The site on this DUF982 domain-containing protein, from the Rhizobium/Agrobacterium group, poses a mixed chemical problem. Its helices display hydrophobic side chains among glutamates and arginines, while a neighbouring polar loop offers amide and backbone groups. An antibody Fv has to cover the greasy surface without leaving those polar groups stranded.

Target sequence: MHPNEICNPTEIQWQPVIVKLRGGGERTICGPLQGFEILSLHMVSPNSNICANAARCCRLALERKIPPEQARQAFIAATMDQELRAN

Starting Fv: VH: QVQLVQSGAEVKKPGSSVKVSCKASGYDFTIRLISWVRQAPGQGLEYLGIILPGLGSTNYNEKFKGRVTITADKSTSTAYMELSSLRSEDTAVYYCARSTLDDDGDYHPMGVWGQGTMVTVSS VL: DVVMTQSPLSLPVTLGQPASISCRSSQSLLNSDGNNWLYWFQQRPGQSPRRLIYKASNRDSGVPDRFSGSGSGTDFTLKISRVEAEDVGVYYCMQSLGRPYTFGQGTKLEIK

Folding the sequences together gives this model.
């Protein structure tokens, strides 16, 4: 079983988003913790306004300051058509 | 209140490994990044790597890739840094440090520091 | 790697007088979001580092207002308006825009 293929029901969740990995695989992102991981650790081009905003939204959702759906939308915008580094 | 408490000093022989612990309290361990930094005697600070404890995901300084392993145990709220194939130049104080969130919601590294763990490598 | 260069490396200062520490990066730290991802740390003798300044110019909670950060792009300055005895230690700049995170060599502040 791949890490991150199963949505952990004890974590804050959003409707899953599929992102592409450098090297051809895919990863299912189930919530703002995984979104923050991607934006903080795995982005090829992390330095744009859109990526910084998405990371901020993911952290705010984890702190329960904004709805997860708001962070999800920011995450989709930041990761659209990007290939991400594998672990 | 937020605290990071590290394991005690260690004396090691060249070629061995050391594993330093960093026990976190006072916050949700799973959602804040923890960095590891070292400082050789009389020298400056050097970044080793970072972990997101809730997922175990890491990013390492390439200088140490292959020798450093950073892990986390969610059940004990403890992060670990293991350095293998020790050499005398690895003699240093090793620190863990946690990120903070500012009023604008931006993440900033190394806002809360552990007390440090002295690792001495000598034959 | 982004190289961080501090000057001076040794800074003797008379109590009550100002102090200024310079930090230069080999690449711009100004992100497209308008922020400079630069930090200042203080390490008092025998203690862990303490973050003083985030995003080049923002004081962390509990940091005295005699500490201020300024600069943008590649040139940054930490100023202490009136040095107190408790300010003795080593000061480091650090960048988090590029990986790995990198520190300056440190500036040792001493009371003369």
């Amino acid at each position: 079983m791949h890490p991150n293929e199963i949505c952990n029901p004890t974590e804050i969740q959003w409707q899953p988003v599929i992102v592409k990995l450098r090297g051809g695989g895919e990863r299912t992102i189930c919530g703002p913790l995984q979104g923050f991981e991607i934006l903080s650790l795995h982005m090829v081009s992390p330095n744009s306004n859109i990526c910084a905003n998405a990371a901020r939204c993911c952290r705010l959702a984890l702190e329960r300051k904004i709805p997860p759906e708001q962070a999800r939308q920011a995450f989709i915008a930041a990761t659209m058509d990007q290939e991400l580094r594998a672990n | 209140q937020v605290q990071l408490v590290q394991s005690g000093a260690e004396v090691k022989k060249p070629g061995s490994s050391v594993k330093v612990s960093c026990k976190a309290s006072g916050y949700d361990f799973t959602i804040r990044l923890i960095s590891w930094v070292r400082q050789a005697p009389g020298q400056g600070l050097e970044y080793l790597g970072i972990i997101l404890p809730g997922l175990g995901s890491t990013n390492y300084n390439e200088k140490f890739k292959g020798r450093v392993t950073i892990t986390a145990d969610k059940s004990t709220s403890t992060a670990y840094m293991e350095l293998s194939s020790l050499r005398s130049e690895d003699t240093a104080v090793y620190y863990c440090a946690r990120s903070t969130l500012d009023d604008d919601g931006d993440y900033h590294p190394m806002g809360v520091w552990g007390q440090g763990t002295m690792v001495t490598v000598s034959s | 790697d982004v190289v961080m260069t501090q000057s001076p490396l040794s800074l003797p200062v008379t109590l009550g007088q100002p102090a200024s520490i310079s930090c230069r990066s080999s690449q711009s730290l100004l992100n497209s979001d308008g922020n400079n991802w630069l930090y200042w740390f203080q390490q008092r003798p025998g203690q862990s580092p303490r973050r003083l300044i985030y995003k080049a110019s923002n004081r962390d909670s509990g940091v005295p207002d005699r500490f201020s950060g300024s600069g943008s792009g590649t040139d940054f300055t930490l100023k202490i308006s009136r040095v107190e005895a408790e300010d003795v230690g080593v000061y480091y700049c650090m960048q988090s825009l590029g990986r790995p995170y990198t520190f300056g060599q440190g500036t040792k502040l001493e009371i003369k």

All structures and binding effects described here are predicted, not measured. Numbering is sequential along each chain rather than by an antibody scheme. Binder residues are marked VH or VL, and unmarked residues belong to the target.

## Candidate 1: VH 106 and 107

Two neighbours in VH CDR-H3 change: D to H at position 106 and Y to F at position 107. The aspartate grazes R56 and R59, and the tyrosine rests against R59.

Predicted binding is improved, making this the current lead. The pose shifts, and VH H106 hydrogen-bonds to N49 and the N47 backbone while lying against N47 and A52. VH F107 meets S40, P46 and N47, VH L33 reaches L41, and VL W37 reaches N47. These gains probably outweigh lost contacts with E63, including a salt bridge from VH R32, which now sits near R59. Neither mutation can be credited alone.

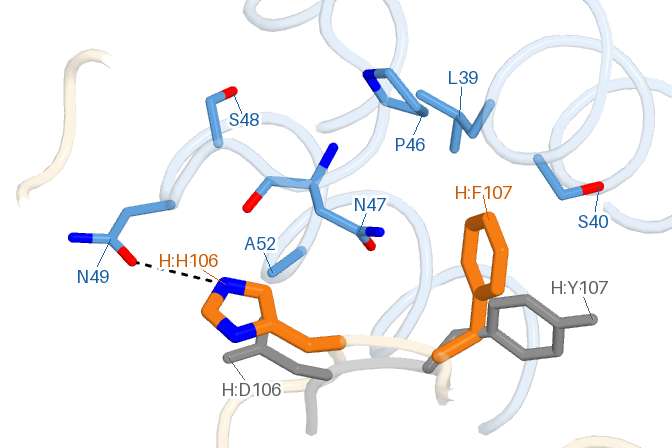
VH D to H at position 106 and Y to F at position 107 near S40, N47 and N49, with the old binder overlaid on the new pose (old side chains gray, new orange, target blue). Throughout, dashed lines are the polar contacts of just the one model drawn; only those that persist from model to model count as bonds in the text.

## Candidate 2: VH 106 and VL 98

The mutations are H to G at position 106 of VH and G to Q at position 98 of VL. The histidine engages N47, N49 and A52, while VL G98 has no lasting target contact.

This candidate ranks lower than the current lead. VH G106 only brushes N47 and A52, and VL Q98 finds no partner, so the missing histidine is the likelier cause.

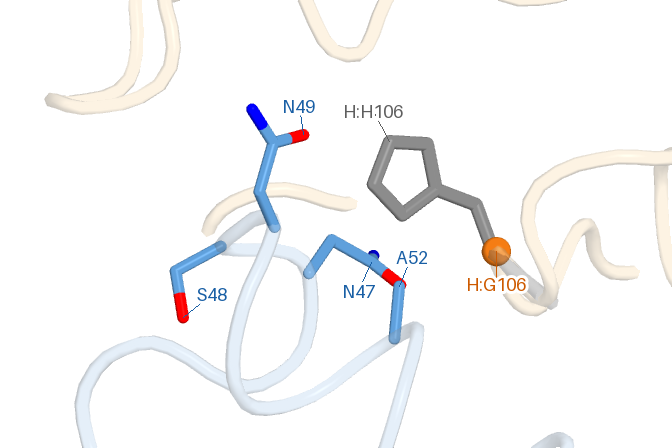
VH H to G at position 106, beside N47, N49 and A52.

## Candidate 3: VH 52

In VH CDR-H2, L to T at position 52 replaces a leucine nestled against F36 and E37.

Computed binding goes down sharply. No reliable pose emerges, so new contacts cannot be read. A shorter, polar, beta-branched side chain plausibly covers F36 poorly.

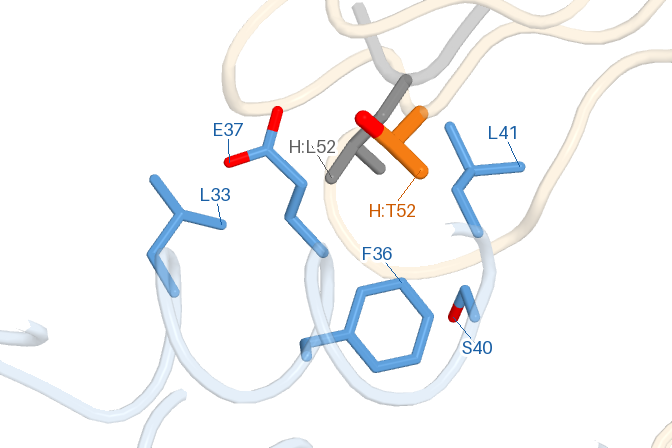
VH L to T at position 52, with F36, E37 and L41.

## Candidate 4: VH 32 and 104

VH takes R to Y at position 32 and D to P at position 104. The arginine lies near the similarly charged R59, and the aspartate skims A52 and N53.

The pair is predicted to be beneficial and is carried forward. VH Y32 lightly touches R59, VH P104 grazes A52, N53 and R56, and VL R99 moves its hydrogen bond from the backbone of S40 to that of L41. Relief of charge repulsion could explain the gain, as could a stiffer CDR-H3.

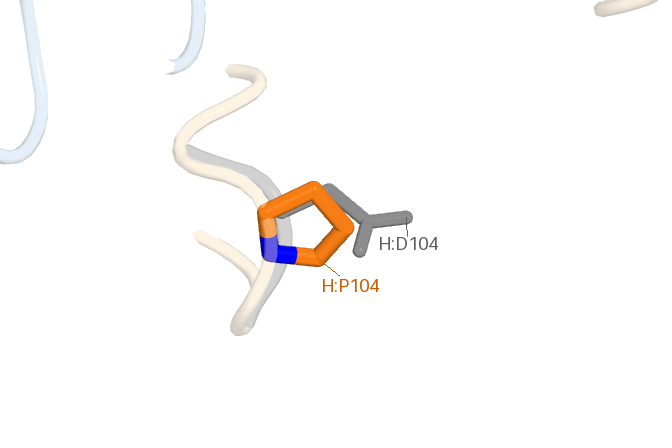
VH D to P at position 104, with no target residue close enough to draw.

## Candidate 5: VH 58 and 106

Here VH carries T to M at position 58 and H to Q at position 106. The threonine just reaches L41, while the histidine bonds to both N47 and N49.

Predicted binding is greatly reduced. VH M58 remains marginal at L41. VH Q106 keeps the packing and the N47 backbone bond but misses N49. That loss may matter, although the methionine could contribute too.

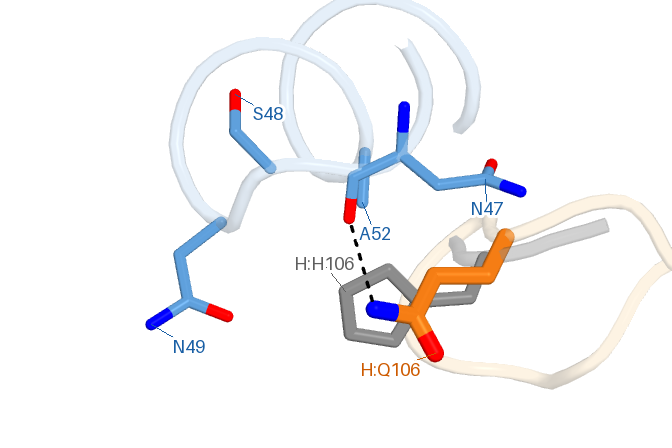
VH H to Q at position 106, alongside N47, N49 and A52.

## Candidate 6: VL 37

In VL CDR-L1, W to Y at position 37 exchanges the ring that leans on N47.

The mutation is predicted to be very harmful. VL Y37 still meets N47, and VL N31 gains a bond to that residue's backbone. However, VH F107 loses its packing against N47, and VL D33 its bond to the N49 backbone. The larger indole may help seat both chains around this loop.

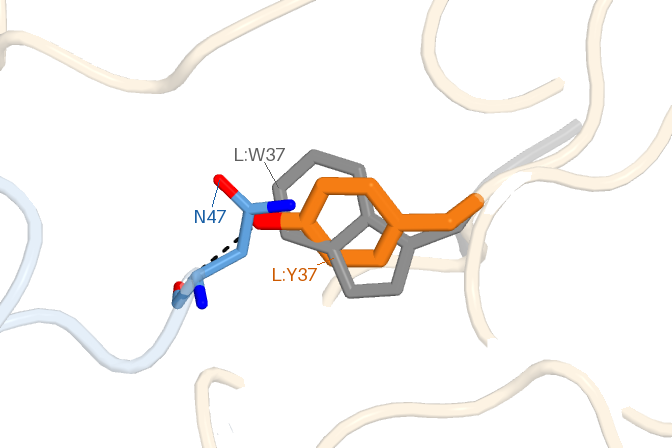
VL W to Y at position 37, next to N47.

## Candidate 7: VH 106 and VL 99

This candidate combines H to T at position 106 of VH with R to V at position 99 of VL. The histidine bridges N47 and N49, while the arginine bonds to the L41 backbone and lies near R85.

It ranks far lower. VH T106 merely skims A52, VL V99 has no steady contact, and VH F107 and VL D33 lose their hydrogen bonds to the target. Both replacements are probably too short to maintain the polar contacts.

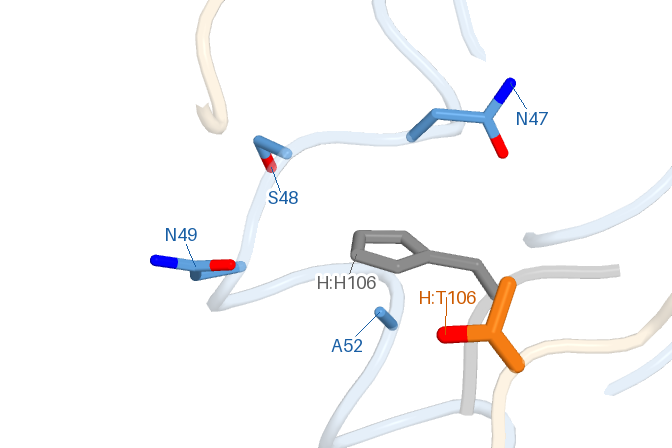
VH H to T at position 106, with N47, N49 and A52.

## Candidate 8: VH 104 and 106

The VH mutations are P to Y at position 104 and H to Q at position 106. The proline sits at the fringe of A52, N53 and R56, and the histidine holds N47 and N49.

Computed binding goes down. VH Y104 only brushes R56, and VH Q106 only A52. VH F107 leaves S40 and N47 for F36, while VH Y32 gains a bond to R59. That bond apparently cannot repay the loosened hold on N47.

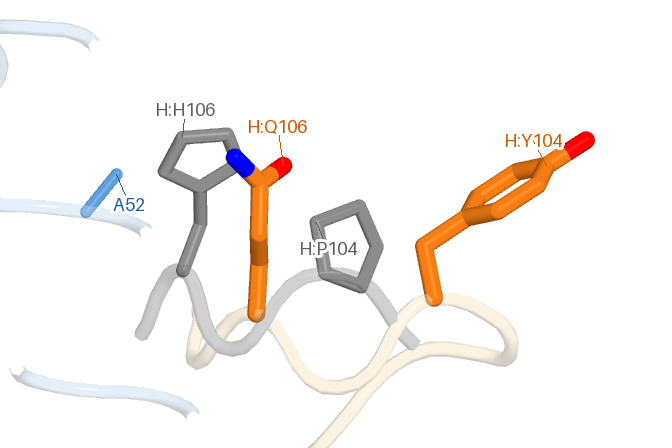
VH P to Y at position 104 and H to Q at position 106, with A52 and the old binder overlaid on the new pose.

## Candidate 9: VH 55

In VH, L to Y at position 55 alters a side chain lying across L33, Q34 and E37.

The change is predicted to be strongly deleterious. Yet VH Y55 keeps those neighbours and adds a hydrogen bond to Q34, so the contacts do not explain the result. The ring's bulk may carry a hidden cost.

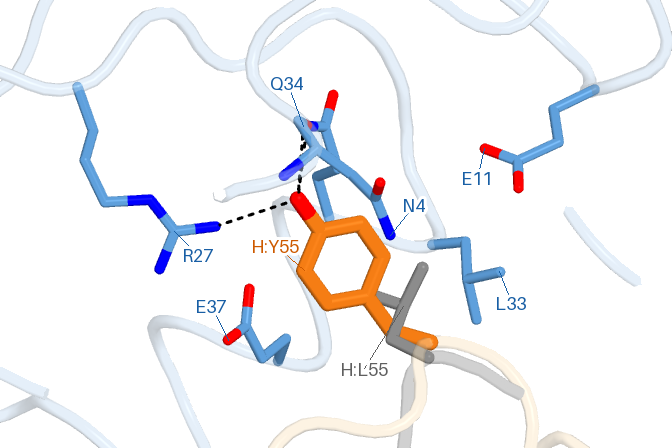
VH L to Y at position 55, among L33, Q34 and E37.

## Candidate 10: VH 57 and VL 37

S to K at position 57 of VH accompanies W to Y at position 37 of VL. The serine hydrogen-bonds to E37, and the tryptophan covers N47.

Predicted binding is much reduced. VH K57 touches E37 without that bond and brings its positive charge near R27, while VL Y37 loses steady contact. Because the VL mutation was very costly alone, the lysine's share is uncertain.

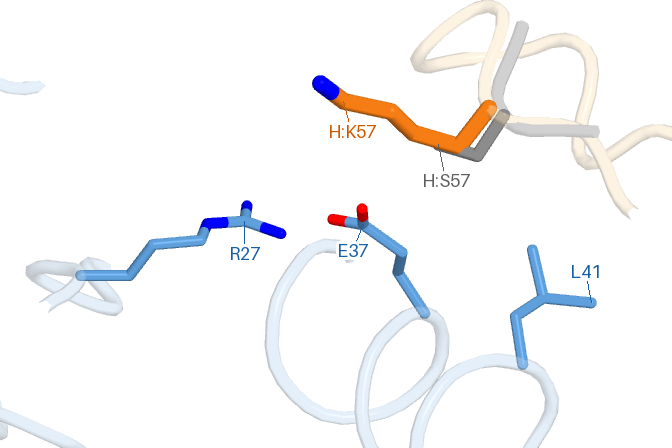
VH S to K at position 57, with R27, E37 and L41.

## Candidate 11: VL 33

In VL, D to Q at position 33 replaces an aspartate that contacts S48 and N49 and bonds to the N49 backbone.

The candidate ranks lower. VL Q33 retains the packing but not the bond, and VH F107 disengages from N47, although VL N31 gains a bond there. The short carboxylate seems better placed to accept a backbone hydrogen bond.

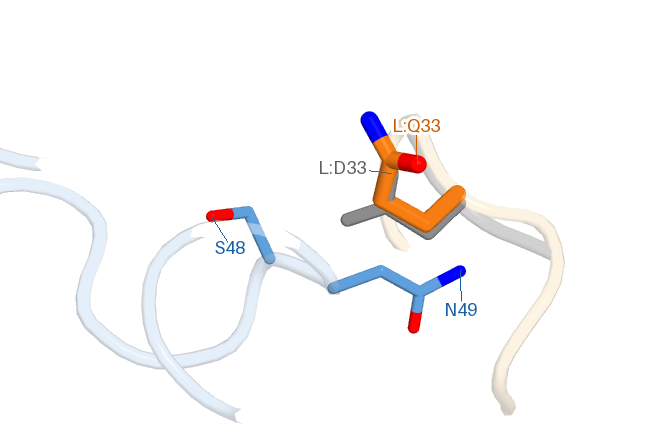
VL D to Q at position 33, beside S48 and N49.

## Candidate 12: VH 54 and 107

VH receives G to F at position 54 and F to L at position 107. The glycine grazes L33. The phenylalanine rests on S40 and N47, bonding to N47 through its own backbone.

Computed binding goes down steeply, and the pose is too uncertain to interpret. Crowding in CDR-H2 and loss of the CDR-H3 ring are both possible causes.

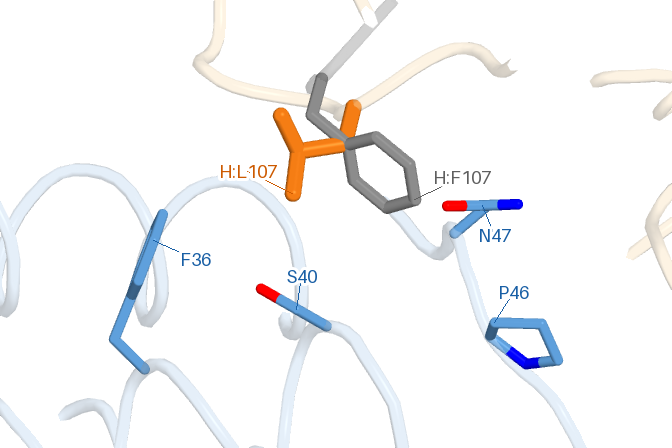
VH F to L at position 107, with S40, P46 and N47.

## Candidate 13: VL 99

R to S at position 99 of VL shortens the CDR-L3 side chain that bonds to the L41 backbone near R85.

This is predicted to be harmful. VL S99 makes no lasting contact, and VH F107 lets go of N47. The arginine's reach appears to be worth any repulsion from R85.

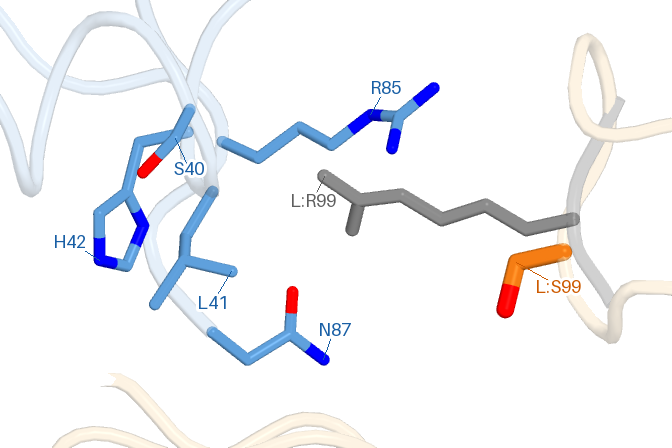
VL R to S at position 99, with S40, L41 and R85.

## Candidate 14: VH 52 and 103

The VH changes are L to I at position 52 and D to E at position 103. The leucine sits against F36 and E37, and the aspartate skims R56.

The pair ranks far below the current lead. VH I52 trades F36 for L41, and VH E103 only brushes R56 and R59. CDR-H1 gains contacts with R59 and E63, but VH F107 leaves S40 and N47. As with threonine, beta-branching may fit poorly at VH 52, though the isoleucine is not tested alone.

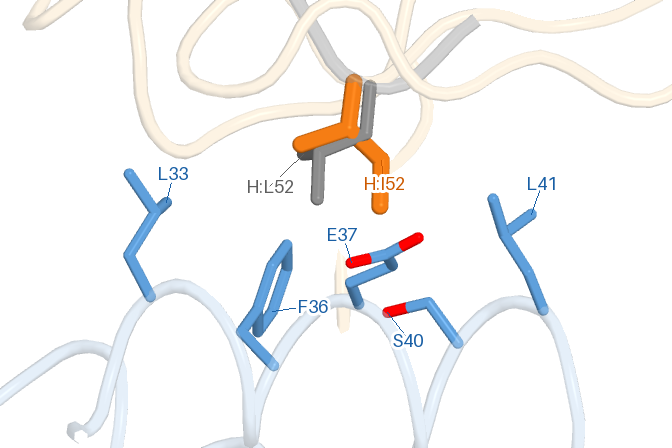
VH L to I at position 52, near F36, E37 and L41.

## Candidate 15: VH 100

In VH CDR-H3, T to D at position 100 changes a residue with no persistent target contact.

The mutation is predicted to be helpful and joins the current lead. VH D100 also stays off the target, but VH Y32 now packs against and hydrogen-bonds to R59, which also bonds to the VH I31 backbone. The effect looks indirect, perhaps through loop conformation or a more favourable charge environment for R59.

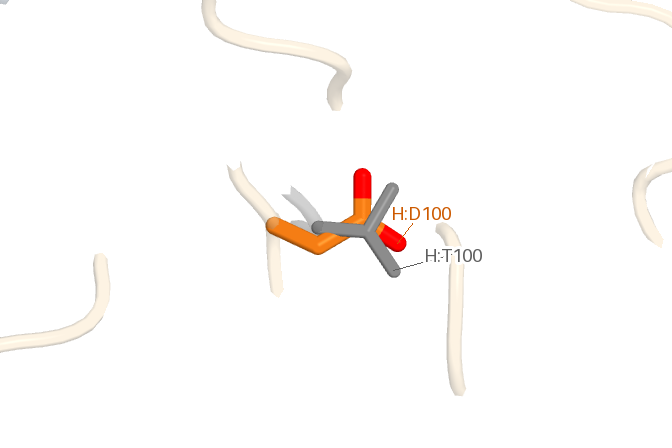
VH T to D at position 100, with no target residue within drawing range.

## What this target wants

Candidate 15 is the best overall and ranks far higher than the start, carrying VH Y32, VH D100, VH P104, VH H106 and VH F107.

Final Fv: VH: QVQLVQSGAEVKKPGSSVKVSCKASGYDFTIYLISWVRQAPGQGLEYLGIILPGLGSTNYNEKFKGRVTITADKSTSTAYMELSSLRSEDTAVYYCARSDLDDPGHFHPMGVWGQGTMVTVSS VL: DVVMTQSPLSLPVTLGQPASISCRSSQSLLNSDGNNWLYWFQQRPGQSPRRLIYKASNRDSGVPDRFSGSGSGTDFTLKISRVEAEDVGVYYCMQSLGRPYTFGQGTKLEIK

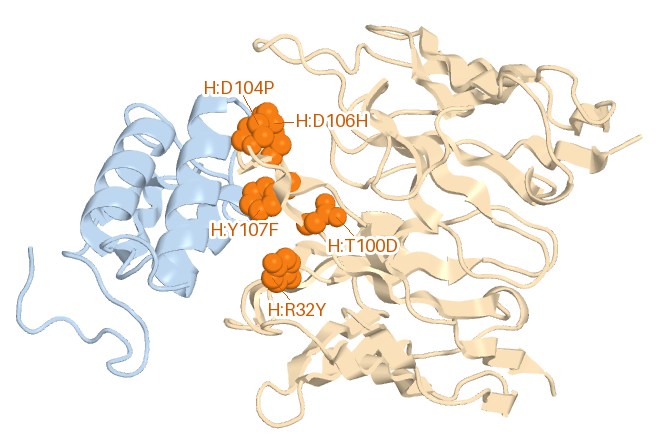
The final complex, with the target pale blue, the binder pale orange and side chains that differ from the start as orange spheres.

Around N47 to N49, the predictions favour a grip shared by both chains: histidine at VH 106 to bridge the asparagines, phenylalanine beside it at VH 107, a short acceptor at VL 33 and tryptophan at VL 37. Along the helix bearing F36 and E37, they favour leucines at VH 52 and 55, a small hydroxyl side chain at VH 57, and a long arginine at VL 99 to reach the backbone. At R59, they prefer a neutral aromatic at VH 32, supported indirectly by aspartate at VH 100.

The same predictions argue against beta-branching at VH 52, tyrosine at VH 55 and, more tentatively, positive charge facing R59. Above all, they disfavour mutations that loosen the hold on N47 and N49, even when a new hydrogen bond appears elsewhere.